# A nanobody against a YolD-like protein

Our starting design is a nanobody that sits against a YolD-like family protein from the Terrabacteria group. Its CDR1 and CDR3 loops lie along a target helix and reach toward neighboring strands and their connecting loop, which CDR2 also touches.

Target: MHNYVDRGIIKWAPFDALVGYQGLLSELRYKLGKKDKPLLSEDQFEELNRTLNFVYHHQIEIIVEYYHDGYTKTSYGKIKRLDFIHKQIILSTYEKIDSTSILDLTYS

Starting binder: QLQLVESGGGLVQAGGSMRLSCAASFNIDNYDMGWHRQAPGKQRELVAKIDLDEANYADSVKGRFTISRDNTKNTVYLQMNSLKVEDTAVYYCAARGFLERSLYWGQGTQVTVSS

Backbone model:
């Protein structure tokens, strides 16, 4: 299979070559879109800790906003366990989120 | 306002025992709790800590000191046995919430071990 990528002149290319080129572009955009981990203040962590204790004690379903590998992500659930050894929250879905990566905790 | 109040310190003979208490004004269920001490002219050092899973001790106190917690009373204890003159220090209770970076400190309680 011959794969041609010609950025100067647009020519008809094999379907497989076009699909591979779009895959490469998607990978490059993903890497280029990565951002550094936001830095939270001590006061922000104290506020998050108060929210964490409240929702854990009352078993309230929450939205967890956290940083992972260049992007902000969200997960949903109740807090099943706090792992003090590994410094992770464990959601009711068994998802584990590093406590230092947490950016926000919200509930309705 | 988060507060930690130590009690139970005082004068004790070497070889004796003493129990320190630390009462928290807040729920300690999800706090990493500990005891530190500072002898005159020395740096504050960790003595013992306890989270929800386990207790850890400084080498100098292993086998002599026991940390425990009673979450229903929001209280942490340090049982000190076979006390030595070297254990003389101000003992501080410390707490850190799961997401917090800094420790909260009590005012301290003096422990003096006489020979």
């Amino acid at each position: 299979m011959h794969n041609y990528v010609d950025r100067g002149i647009i020519k008809w290319a094999p379907f497989d070559a076009l699909v591979g080129y779009q895959g490469l572009l998607s990978e490059l955009r993903y890497k280029l879109g990565k951002k550094d981990k936001p830095l939270l203040s001590e006061d922000q962590f104290e506020e998050l800790n108060r929210t964490l204790n409240f929702v854990y004690h009352h078993q309230i379903e929450i939205i967890v906003e956290y940083y992972h590998d260049g992007y902000t992500k969200t997960s949903y659930g109740k807090i099943k366990r706090l792992d003090f050894i590994h410094k992770q929250i464990i959601l009711s879905t068994y998802e584990k989120i590093d406590s230092t990566s947490i950016l926000d905790l919200t509930y309705s | 306002q988060l507060q930690l109040v130590e009690s139970g310190g005082g004068l004790v003979q070497a070889g004796g025992s003493m129990r320190l208490s630390c009462a928290a004004s807040f729920n300690i269920d999800n706090y990493d709790m500990g005891w530190h001490r500072q002898a005159p002219g020395k740096q504050r050092e960790l003595v013992a800590k306890i989270d929800l899973d386990e207790a850890n001790y400084a080498d100098s106190v292993k086998g002599r000191f026991t940390i425990s917690r009673d979450n229903t009373k929001n209280t942490v204890y340090l049982q000190m046995n076979s006390l030595k003159v070297e254990d003389t220090a101000v003992y501080y209770c410390a707490a850190r919430g799961f997401l917090e970076r800094s420790l909260y400190w009590g005012q301290g309680t003096q422990v003096t071990v006489s020979s």

Numbering is sequential along each chain, not by antibody convention. All structures and binding effects here are computed, not measured. Each variant is compared with the parent, the best design so far, and its mutations carry forward only if it becomes the new parent.

## F98->H

Binder F98, in CDR3, nestles among target L52, L82, F84, I89 and their neighbors. What does histidine here do to binding?

Prediction: It severely impairs binding.

No reliable bound arrangement emerges. A smaller, polar ring probably suits this largely hydrophobic pocket poorly.

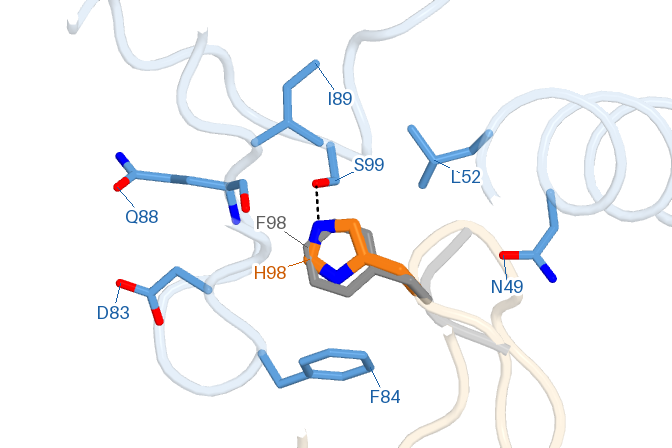
F98->H near target L52, F84 and I89, with the old side chain gray, the new one orange and target residues blue. Here and below, any dashes link polar atoms that lie close in one sampled model; a bond that most other predictions lack is treated as absent in the text.

## Y31->M

Binder Y31, in CDR1, hydrogen-bonds to target N49. Could methionine cost the binder some grip?

Prediction: Yes, the grip loosens.

Methionine only grazes target F84. Losing tyrosine's hydroxyl and its bond may explain the drop.

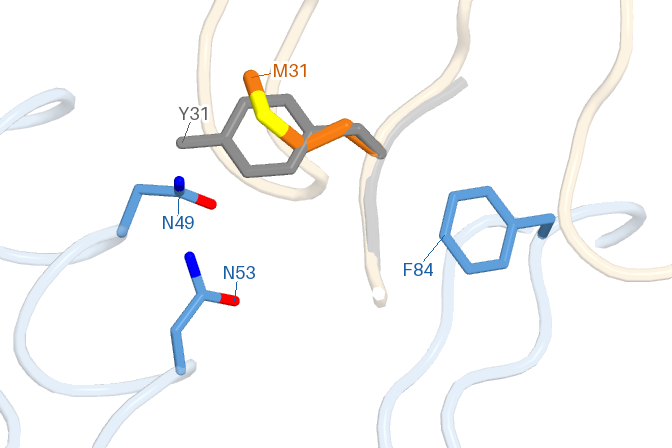
Y31->M near target N49, N53 and F84.

## E100->D

Binder E100, in CDR3, rests against target E46 and N49. Would aspartate hurt the grip?

Prediction: Yes, it would weaken binding.

Aspartate hydrogen-bonds to target N49, but binder D32 loses target F84. With charge unchanged, the shorter reach may be responsible.

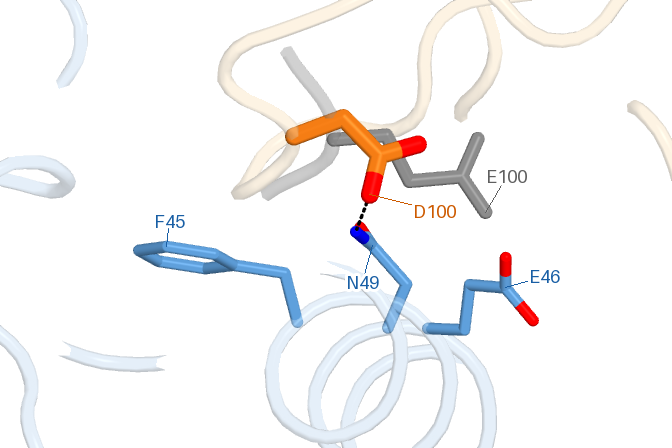
E100->D near target F45, E46 and N49.

## N30->I

Binder N30, in CDR1, touches target Y56 and L82. What happens if isoleucine replaces it?

Prediction: Binding increases greatly.

Isoleucine keeps both contacts and adds target L52 and N53. A branched hydrocarbon likely suits this mostly nonpolar patch better than an amide. This variant becomes the parent.

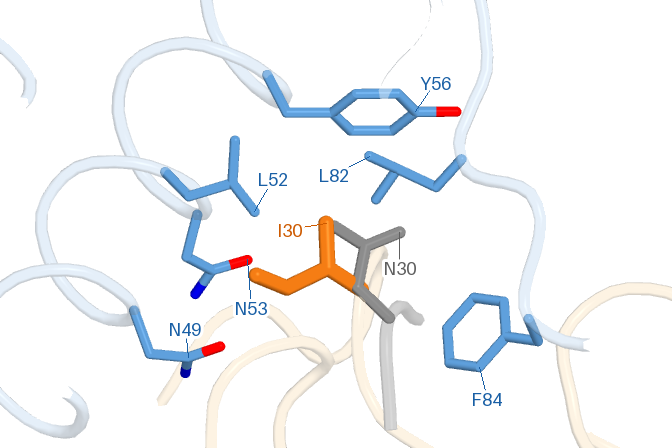
N30->I near target L52, N53, Y56 and L82.

## E100->G

Glycine removes the binder side chain lying against target E46 and N49. How does affinity change?

Prediction: Affinity falls.

Glycine merely brushes target E42 and F45, and binder Y31 loses its bond to target N49. New contacts elsewhere, including a salt bridge from binder D32 to target K87, apparently fail to compensate.

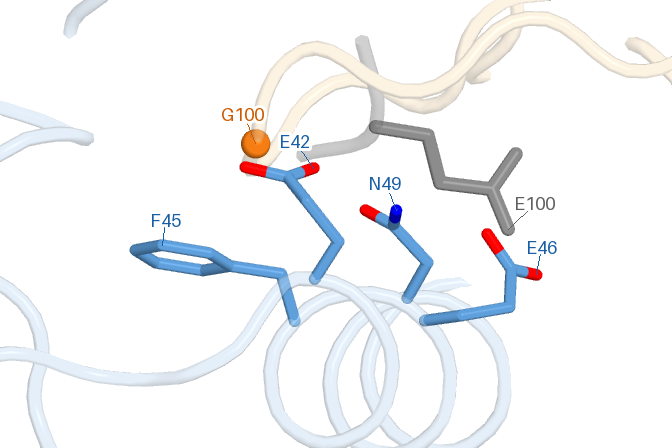
E100->G near target E42, F45, E46 and N49.

## I30->L

Binder I30 contacts target L52, N53, Y56 and L82. What does its isomer leucine do to binding?

Prediction: It impairs binding.

Leucine reaches target H57 but lets go of target L52. Both side chains are hydrophobic, so the position of the branch seems to matter.

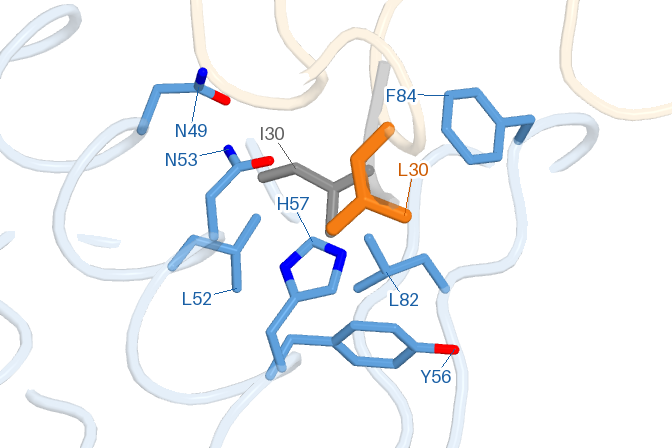
I30->L near target L52, Y56 and H57.

## G97->R

Binder G97, in CDR3, scarcely meets target N49. Could arginine cost some grip?

Prediction: Yes, the grip loosens drastically.

The binder cannot be placed with confidence. Glycine may supply the clearance or backbone flexibility that seats the adjacent binder F98 and L99.

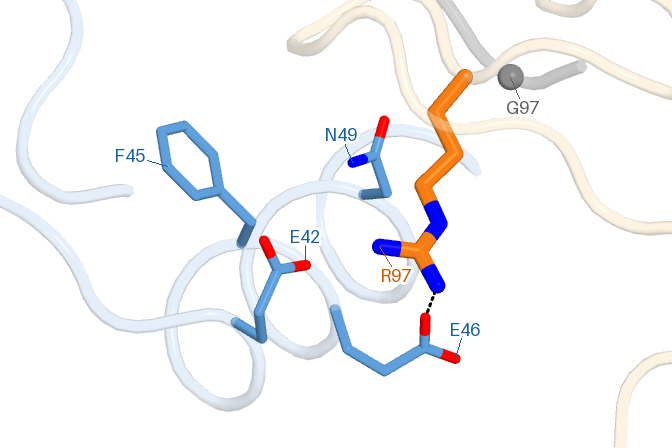
G97->R near target F45, E46 and N49.

## D29->T, D32->T and E100->G

In CDR1, binder D29 touches target Y56 and hydrogen-bonds to H57, while binder D32 meets target F84. Binder E100 lies against target E46 and N49. Would two threonines and a glycine hurt the grip?

Prediction: No, they would improve it.

Binder T29 keeps target Y56, while T32 and G100 make only glancing contact. Binder D53 gains a salt bridge to target R81. Shedding negative charge near an acidic helix may help, but E100->G alone fares worse, so the gain seems to need one or both threonines. This variant becomes the parent.

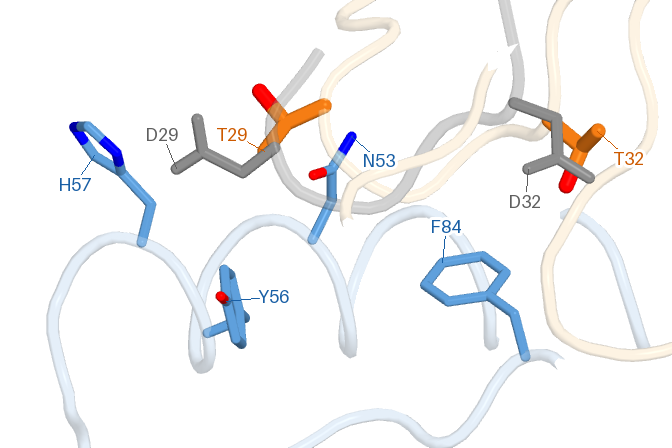
D29->T and D32->T near target Y56, H57 and F84.

## N27->H, Y31->L and L99->V

In CDR1, binder N27 and Y31 hydrogen-bond to target N53 and E46, respectively. Binder L99, in CDR3, lies among target F45, L48, N49, L52 and S99. What happens with all three mutations?

Prediction: Binding decreases sharply.

Histidine adds target F54 and H57, but leucine loses the bond to target E46, and valine's packing shrinks to target F45 and L48. An underfilled hydrophobic patch is plausible, though no mutation is tested alone.

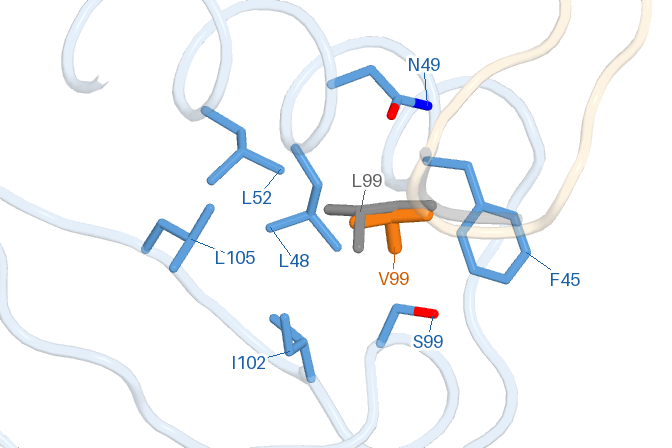
L99->V near target F45, L48 and L52.

## F26->R, T29->D and I30->L

In CDR1, binder F26 has no stable target contact, T29 touches target Y56, and I30 covers the patch around target L52. How does affinity respond to these mutations?

Prediction: Affinity falls.

Arginine pairs with target E46 but approaches the positive target R50. Aspartate bonds to target H57, and leucine retains the patch. Repulsion may contribute, as may I30->L, which also fares worse alone.

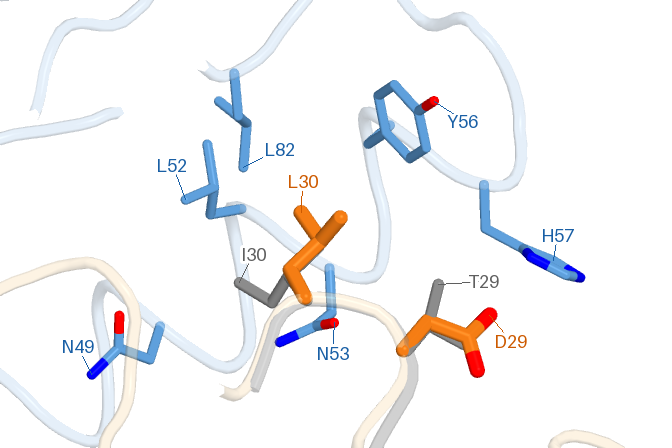
I30->L and T29->D near target N53, Y56 and H57.

## D51->V

Binder D51, in CDR2, leans on target F84. What does valine do to binding?

Prediction: It impairs binding.

Valine still touches target F84, but the salt bridge from binder D53 to target R81 disappears. Aspartate may help hold CDR2 in position.

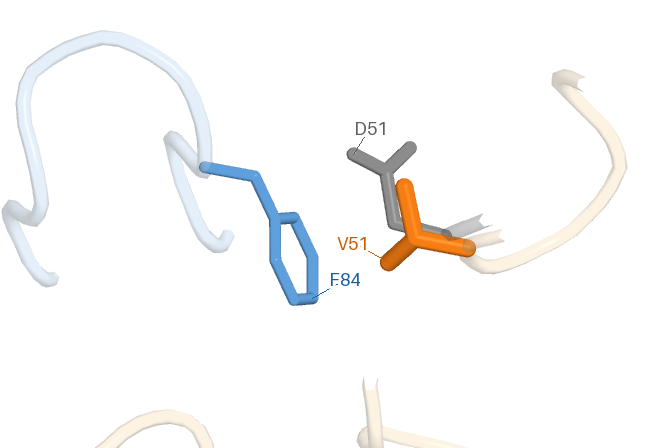
D51->V beside target F84.

## T32->F

Binder T32 just brushes target F84. Could phenylalanine cost some grip?

Prediction: Yes, the grip loosens greatly.

The two phenylalanines pack together, but binder N27, L52 and D53 lose interactions with target N53, Y56 and R81, respectively. The bulky ring probably displaces the surrounding loops.

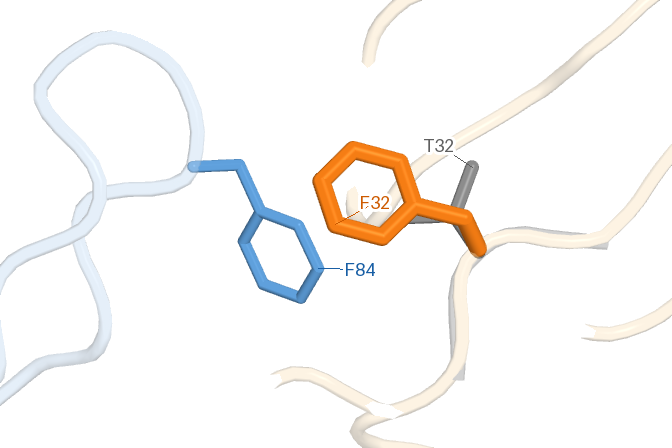
T32->F beside target F84.

## G100->L

Binder G100 grazes target E42 and F45. Would leucine hurt the grip?

Prediction: Yes, it would weaken binding.

Leucine settles against target F45, E46 and N49, while binder L2 loses target E46 and binder R101 loses its backbone bond to target E42. Local packing may come at the expense of neighboring contacts.

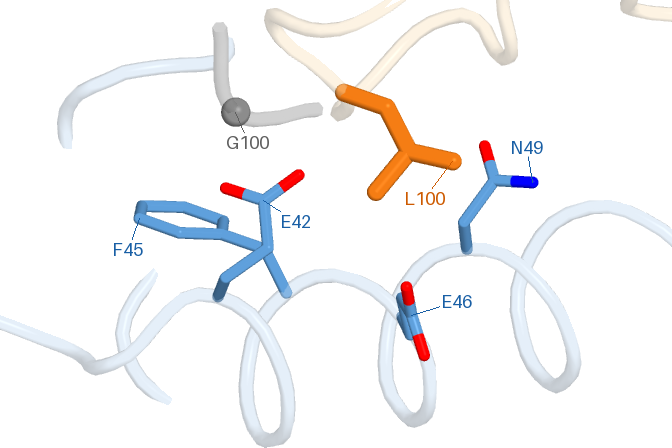
G100->L near target F45, E46 and N49.

## S102->R

Binder S102, in CDR3, hydrogen-bonds to target E42 through both backbone and side chain. What happens with arginine here?

Prediction: Binding increases.

Arginine keeps the backbone bond and adds a salt bridge to target D43. A long, positive side chain likely complements this acidic stretch of helix. This variant becomes the parent.

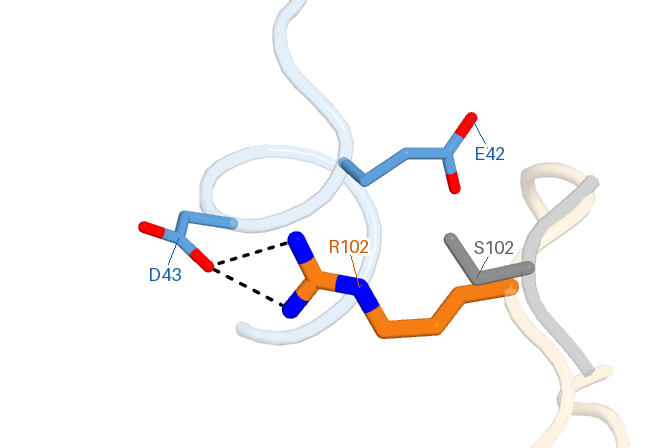
S102->R near target E42 and D43.

## T29->R, L99->N and G100->K

Binder T29 touches target Y56, L99 covers the patch around target L48, and G100 skims target E42 and F45. How does affinity change with these mutations?

Prediction: Affinity falls steeply.

No dependable complex emerges. Putting polar asparagine on a hydrophobic patch is a plausible cause, but the three effects cannot be separated.

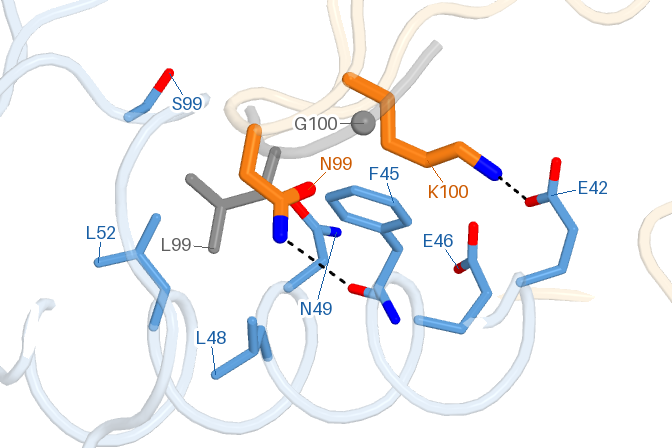
L99->N and G100->K near target F45, L48 and L52.

## N27->P, L52->R and Y104->H

Binder N27 contacts target N53, binder L52 in CDR2 touches target Y56 and F84, and binder Y104 in CDR3 bonds to target E46. What do these mutations do to binding?

Prediction: They leave binding about the same.

Proline keeps the backbone bond to target N53, and histidine still bonds to target E46. Arginine retains target F84 but sits near the positive target R81. The effects may be small or may cancel, and the parent stays.

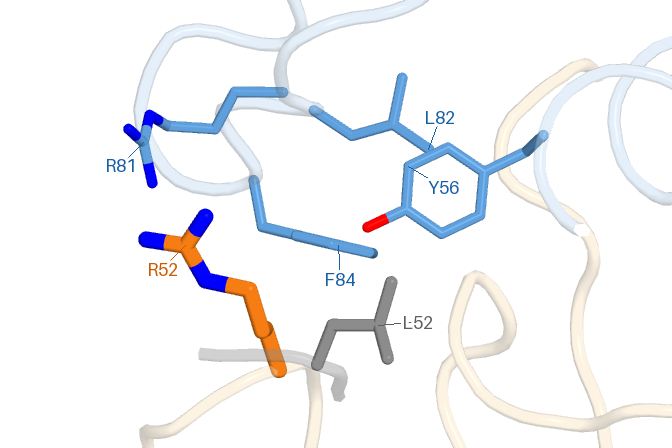
Binder L52->R near target Y56, R81 and F84.

## F98->R

Binder F98 still occupies the pocket lined by target L52, L82, F84 and I89. Could arginine cost some grip?

Prediction: Yes, the grip loosens severely.

Arginine hydrogen-bonds to target S99 and the backbone of target D83 and Q88, but loses target L82 and I89. As with histidine, a polar group seems a poor substitute for the nonpolar ring.

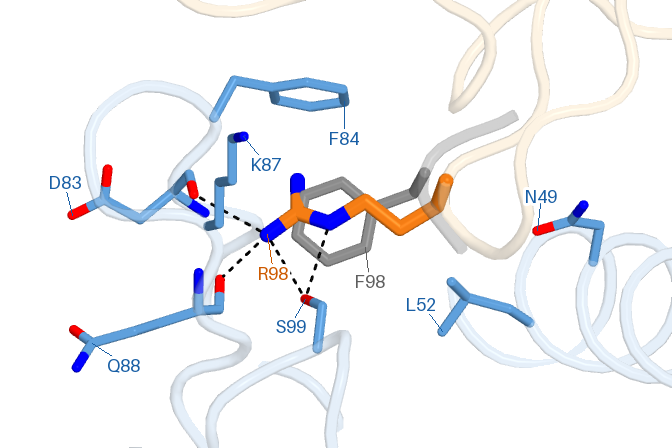
F98->R near target D83, F84, Q88 and S99.

## The resulting design

The best design carries D29->T, N30->I, D32->T, E100->G and S102->R. It is predicted to bind far better than the start, with a confidently modelled interface.

Final binder: QLQLVESGGGLVQAGGSMRLSCAASFNITIYTMGWHRQAPGKQRELVAKIDLDEANYADSVKGRFTISRDNTKNTVYLQMNSLKVEDTAVYYCAARGFLGRRLYWGQGTQVTVSS

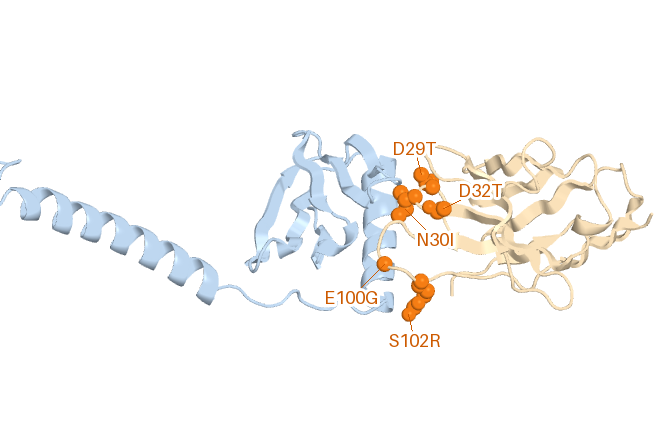
The final complex, with the target pale blue, the binder pale orange and side chains that differ from the start as orange spheres.

## What does this target want from a binder?

The predictions favor a hydrophobic center of the right shape: phenylalanine at binder position 98, isoleucine at 30 and probably leucine at 99, all meeting target L52. Around it, they favor binder R102 beside target E42 and D43, a hydrogen-bonding tyrosine at 31, and aspartate at 51. Binder T29, T32 and G100 are supported as a set.

They disfavor polar replacements at binder position 98, bulky side chains at 32 and 97, and leucine at 30 or 100. Making room for a new contact can cost the binder several that it already has.